# Designing a helical binder for a Planctomycetaceae polyketide cyclase

How can a small protein grip a greasy helical surface while satisfying the charged and polar groups around it? This site, on a Planctomycetaceae protein of the polyketide cyclase / dehydrase and lipid transport family, combines leucines, isoleucines and aromatic rings with loops bearing lysines. All structures and binding effects here are inferred by computation, not observed.

Target sequence, possibly one domain: MQLELTEKIKLDAPSEIIHDWLSNLENWPKINEKIRSIAVDGNKCIGQLEFKGRTVDFAGMVPEDNDPSNVICNIVVQADEKLKEPEHFSVIYEITPKGSQTQVIERIIFEKEIPFWGWLLIKLIMKLGKPTGLTNLQQIKEHINTEEGSD

Starting binder, with three helices and 71 residues: SVEEVIKKLEKIFEIAIKAYSEEVGDKEAVEKFKRRANRHLKKAKRIVKKYPDNPPKQYDDLLSYAYELIE

Backbone model:
Amino acid sequence: MQLELTEKIKLDAPSEIIHDWLSNLENWPKINEKIRSIAVDGNKCIGQLEFKGRTVDFAGMVPEDNDPSNVICNIVVQADEKLKEPEHFSVIYEITPKGSQTQVIERIIFEKEIPFWGWLLIKLIMKLGKPTGLTNLQQIKEHINTEEGSD
Amino acid sequence: SVEEVIKKLEKIFEIAIKAYSEEVGDKEAVEKFKRRANRHLKKAKRIVKKYPDNPPKQYDDLLSYAYELIE
């Protein structure tokens, strides 16, 4: 089965402002503690993130022909002693205006398939508490207000 | 509470072991997996007891043990 991790929130901010903020991938560590570092060069990025309990090197690429309502980064995690092959996943933000609010859906889609029992184990652990190790989407508005104030 | 989280973890691992046994018919493989899963459950319980007031770190560690079990 393919693992997808999904978070959804509504924010009291205009969708264009949220989209612009998320389109700057250097902002992602501000709301996602698993991203230890990121350096952006055009549509590419490199850095370190926490992946399956370990700090690993990653490379990412923003596709050029995306749906303009989405922000997407396709990520490759480098192989090491425990990870025999590179692993691929995508982080997708779907940003939809909902009246005076904006709906943000974060989808993290892992390319590598896992057995059903493993998929079920992860899904049930995530239901045990609020998603941890995923993005804290509620913090987006706080950072947008702070950065606009400094401009 | 810690006790409620531990009971839920035990149930979650029980469900995962049952799903494994239904997907894998080999009794020897199921018993080997059950022993491995119970070792990970024991580690998960220690984390919950160690960090009773810090749920975000507790869930990060739990997910890490789940990923180890899948590998």

Each variant is built on and compared with the current lead, initially the starting binder. Replacements always refer to the binder.

## Variant 1

E23, in helix 1, touches target F116 and hydrogen-bonds to W117's backbone. D60, in helix 3, forms a salt bridge with target K34 and hydrogen bonds with T132 and G133. What do E23->L and D60->E do?

Computed binding stays about level. The binder shifts, and neither new residue keeps a steady contact. Fresh packing on target L124 and F116 may compensate.

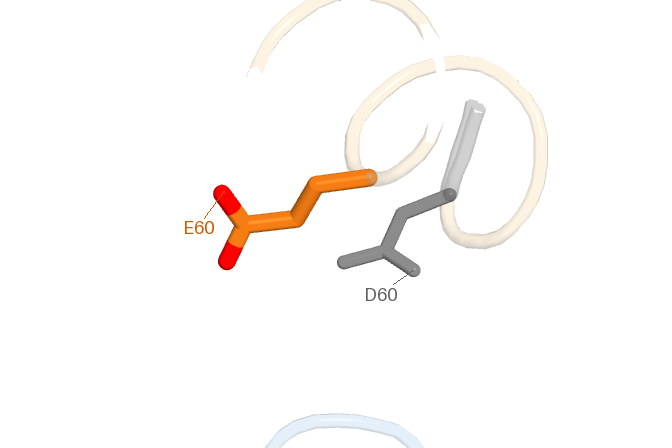
D60->E is shown with the old binder overlaid on the new pose, old side chain gray and new orange, with no target residue (blue in other close-ups) near enough to draw. Dashes in these pictures mark polar contacts in a single prediction; the description keeps to bonds found in a majority of the models.

## Variant 2

I12, in helix 1, meets target L124, I125 and L128, while F33, in helix 2, meets W117. Y59, in helix 3, rests against target L128 and G129 and hydrogen-bonds to L128's backbone. How does the binder take I12->L, F33->L and Y59->R?

Computed binding goes down sharply, and no reliable pose emerges. Losing two aromatic rings may be responsible, though the replacements cannot be separated.

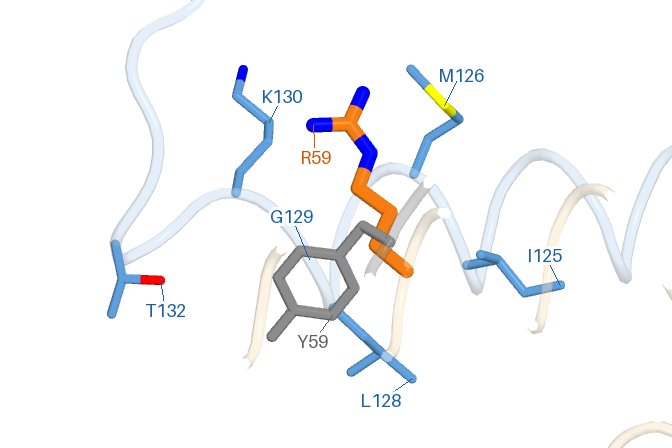
Y59->R is shown near target I125, M126, L128 and G129.

## Variant 3

F33 touches target W117, and Y67, in helix 3, touches target K52 and I122. What follows from F33->I with Y67->F?

The pair is predicted to impair binding. F67 keeps both contacts and adds target L3, whereas I33 loses W117. The shorter side chain at 33 is the likelier culprit.

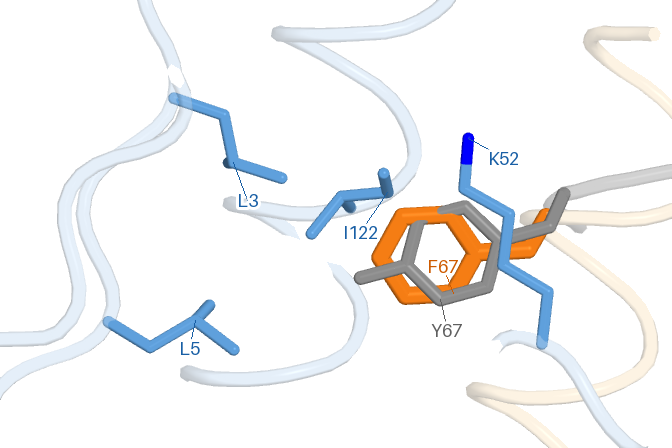
Y67->F is shown with target L3, L5, K52 and I122.

## Variant 4

In helix 1, F13 lies against target L121 and Y20 against W117. What happens with F13->L and Y20->M?

These replacements are predicted to diminish binding. M20 still reaches W117, but L13 only grazes L121, and binder L69 loses W117. Aliphatic chains probably cover this surface less well than broad rings.

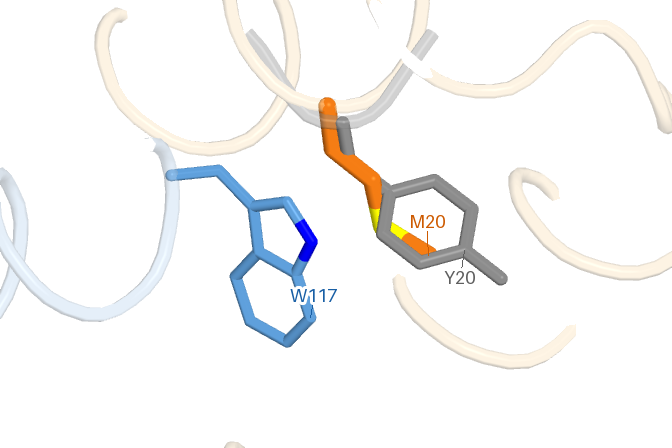
Y20->M is shown beside target W117.

## Variant 5

V5, early in helix 1, just brushes target L128, while E23 contacts F116 and W117. What comes of V5->F and E23->L?

Predicted binding is essentially unchanged. In a shifted pose, F5 reaches L128, but binder K8 and L9 lose it and L23 makes no lasting contact. The ring seems to trade one contact for others.

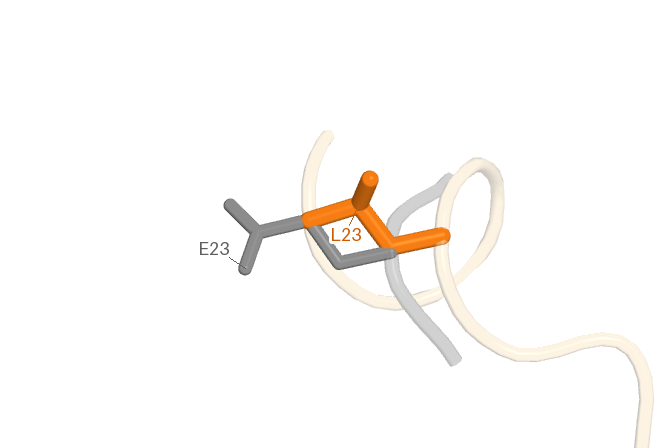
E23->L is shown with the old binder overlaid on the new pose and no target residue within drawing range.

## Variant 6

Y20 and E23 both contact target W117, through packing and a hydrogen bond respectively. What is the effect of Y20->L and E23->D?

The variant is predicted to impair binding severely and has no dependable pose. Earlier variants tolerate losing E23, so suspicion falls on the missing tyrosine, although aspartate's poor helix propensity could contribute.

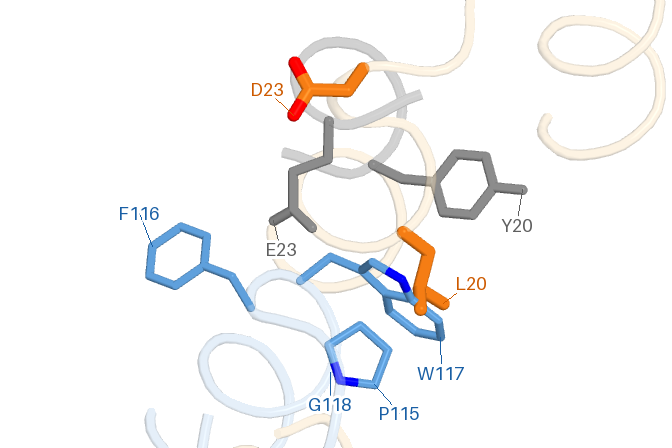
Y20->L and E23->D are overlaid on the earlier pose, near target F116 and W117.

## Variant 7

A16, in helix 1, sits against target L121, one turn from Y20 and its contact with W117. How do A16->Y and Y20->M fare?

Computed binding goes down steeply, with no trustworthy pose. M20 retains a pose in variant 4, which suggests that tyrosine is too bulky for alanine's space.

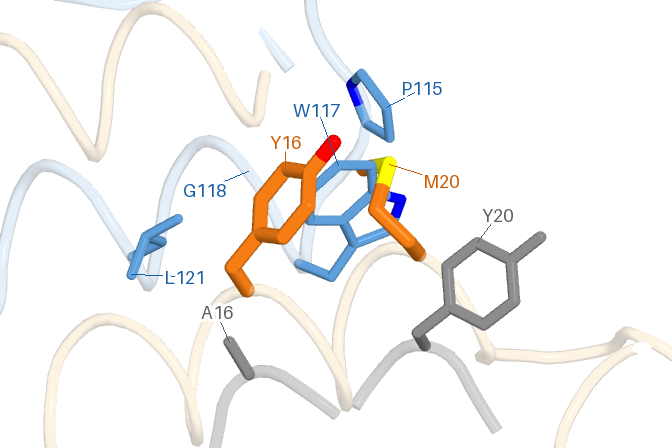
A16->Y and Y20->M are overlaid on the earlier pose, near target W117 and L121.

## Variant 8

Along helix 3, Y59 contacts target L128 and G129, and A66 contacts L121. The terminal E71 forms a salt bridge with target K52 but also lies near acidic E87. What results from Y59->P, A66->I and E71->R?

They are predicted to diminish binding greatly, leaving the pose uncertain. Each is suspect: proline can disrupt a helix, isoleucine may crowd L121, and arginine could repel K52.

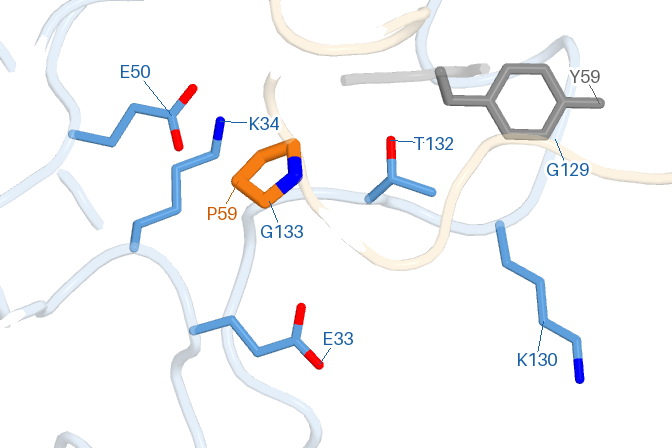
Y59->P is overlaid on the earlier pose, near target K34, G129, K130 and T132.

## Variant 9

Near the start of helix 3, P56 skims target T132, while Y59 engages L128 and G129. What about P56->A with Y59->D?

Computed binding goes far down, and no convincing pose is found. Since P56 makes little contact, the likelier cause is exchanging a large ring for a short, charged side chain.

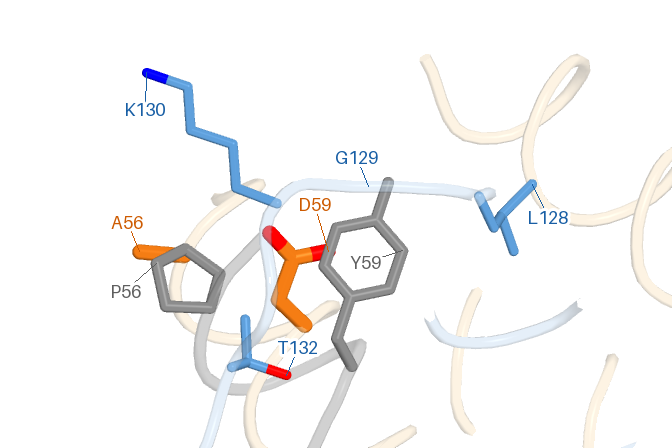
Y59->D and P56->A are overlaid on the earlier pose, near target L128, G129 and T132.

## Variant 10

A19, in helix 1, and E23 both contact target F116 and W117, and P56 lightly touches T132. Where do A19->R, E23->R and P56->S take the design?

Predicted binding hardly moves. Neither arginine holds a contact, and S56 only grazes target P131 and T132. The binder repositions, bringing its F13 onto target W117, which may offset the losses.

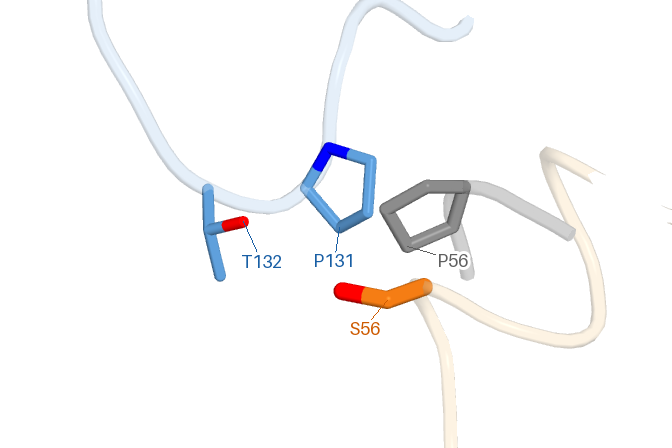
P56->S is shown near target P131 and T132, with the old binder overlaid on the new pose.

## Variant 11

K8, in helix 1, touches target L128, and E23 touches F116 and W117. I70, ending helix 3, nestles among target I114, W117, G118 and I122. What do K8->R, E23->R and I70->V change?

Computed binding remains about the same. The pose moves, and R8 adds a hydrogen bond to L128's backbone, while R23 disengages and V70 keeps only I114 and G118. Gains and losses plausibly cancel.

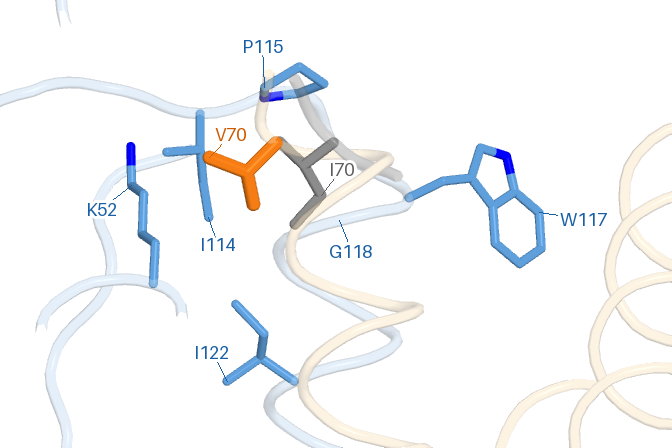
I70->V is shown with target I114, W117, G118 and I122.

## Variant 12

In helix 3, S64 brushes target K52 and G53, and L69 rests on W117. How does binding respond to S64->V and L69->F?

The pair is predicted to improve binding, and this variant becomes the current lead. V64 packs against K52 and G53, while F69 spans W117 and L121. Binder Y67 gains target L3, and E23 loses its contacts. Both replacements probably bury more nonpolar surface, including lysine's hydrocarbon stem, but neither is tested alone.

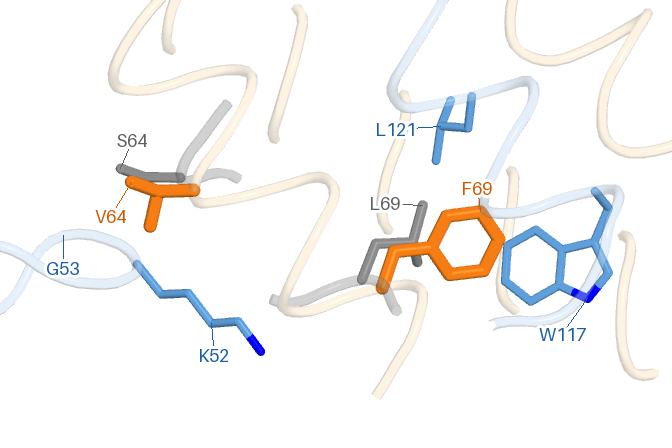
L69->F and S64->V are shown with target W117, L121, K52 and G53.

## Variant 13

In the current lead, K8 touches target L128, P56 now packs against T132, and Y65, in helix 3, has no steady target contact. What happens with K8->R, P56->N and Y65->E?

Together they are predicted to boost binding, and all three carry forward into the current lead. N56 meets target P131 and hydrogen-bonds to T132's backbone, R8 keeps L128, and E65 stays clear of the target. Binder Y59 trades target L128 for M126. Asparagine's amide may suit this loop, though the credit cannot be divided.

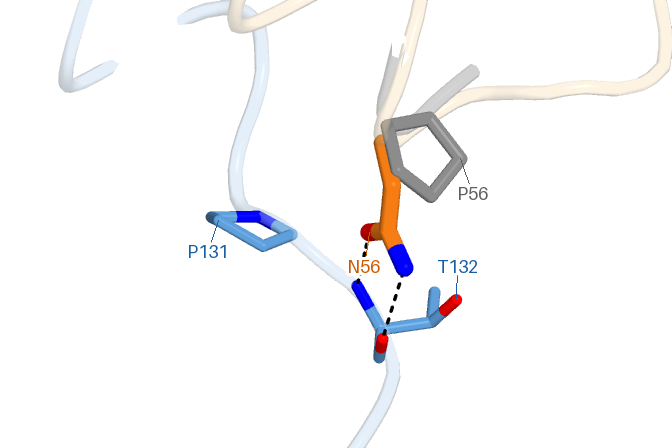
P56->N is shown with target P131 and T132.

## Variant 14

R36, in helix 2, grazes target W117. Y59 now contacts target M126, G129 and P131, and I70 sits among I114, W117, G118 and I122. What do R36->E, Y59->F and I70->L bring?

Computed binding goes down. E36 makes no stable contact, F59 exchanges P131 for I125, and L70 exchanges I114 for P115. Packing largely persists, so the contacts do not clearly explain the decline.

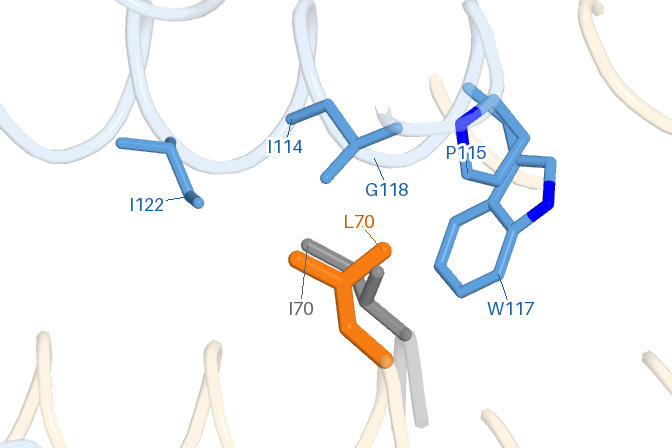
I70->L is shown with target I114, P115, W117, G118 and I122.

## Variant 15

Y20 and F33 both lean on target W117, and E71 pairs with target K52. What is the result of Y20->W, F33->Y and E71->L?

The combination is predicted to impair binding heavily. W20 keeps W117, but Y33 and L71 lose their partners. The missing salt bridge may matter, and aromatic character alone appears insufficient at 33.

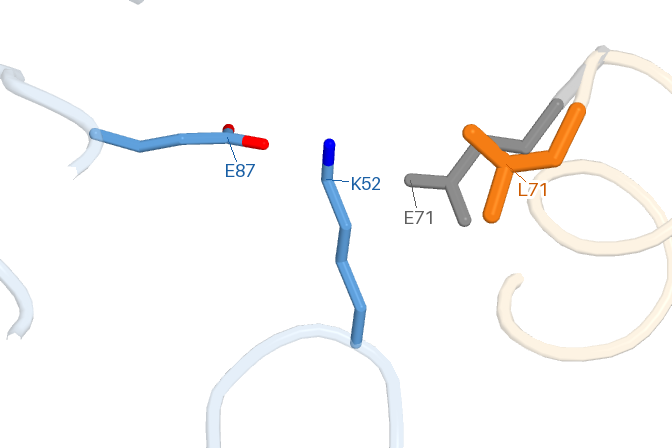
E71->L is shown with target K52 and E87.

## Variant 16

A19, F33 and I70 all touch target W117, with A19 also meeting F116. How do A19->G, F33->V and I70->V perform?

They are predicted to diminish binding. All three lose W117, although V70 retains target I114, G118 and I122. Variant 11 tolerates V70, so the other replacements or the cumulative uncovering of W117 probably account for this.

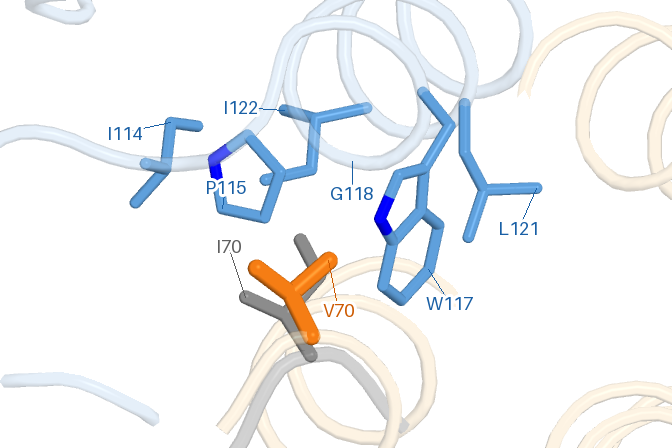
I70->V is shown with target I114, W117, G118 and I122.

## Variant 17

A16 now only brushes target W117 and L121, while A19 contacts F116 and W117. What follows from A16->K and A19->G?

Computed binding goes down markedly. K16 reaches W117, but G19 loses contact, binder R8 and L9 leave target L128, and binder I12 leaves I125. The long lysine may displace helix 1, and glycine may loosen it.

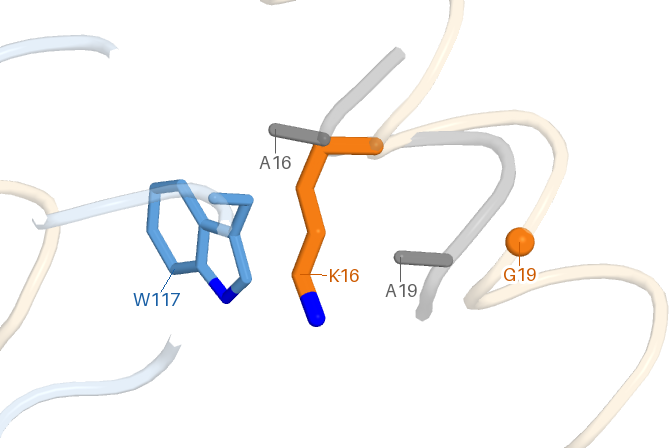
A19->G and A16->K are shown near target W117, with the old binder overlaid on the new pose.

## What the target asks of a binder

The best design is variant 13, carrying K8->R, P56->N, S64->V, Y65->E and L69->F. It is predicted to improve binding greatly over the start, and its modelled interface is confident.

Final sequence: SVEEVIKRLEKIFEIAIKAYSEEVGDKEAVEKFKRRANRHLKKAKRIVKKYPDNPNKQYDDLLVEAYEFIE

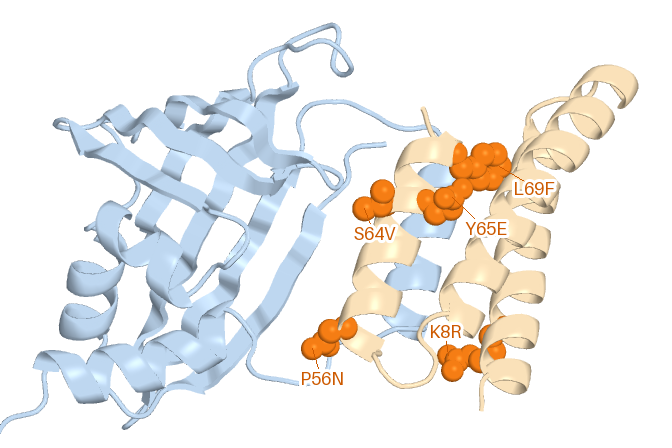
The final complex shows the target in pale blue, the binder in pale orange and the changed side chains as orange spheres.

The predictions favor close nonpolar packing along the target's helical surface. Binder Y20, F33, I70 and F69 surround target W117, while F13 and F69 cover L121. Binder L9 and I12 meet target L128, and L63 and Y67 meet I122. Tyrosine is preferred at 20 and 59 and phenylalanine at 33: every variant altering them fares worse, though always with accompanying replacements.

At the rim, the predictions favor a small hydrophobe at binder 64 against target K52, an amide at 56 beside the T132 backbone, and acids at 60 and 71 facing target K34 and K52. The evidence for D60 is weaker, and position 23 accepts leucine or arginine.

They disfavor bulk at binder 16, glycine at 19, charge or proline at 59, loss of the acid at 71, and stripping away the side chains that enclose target W117.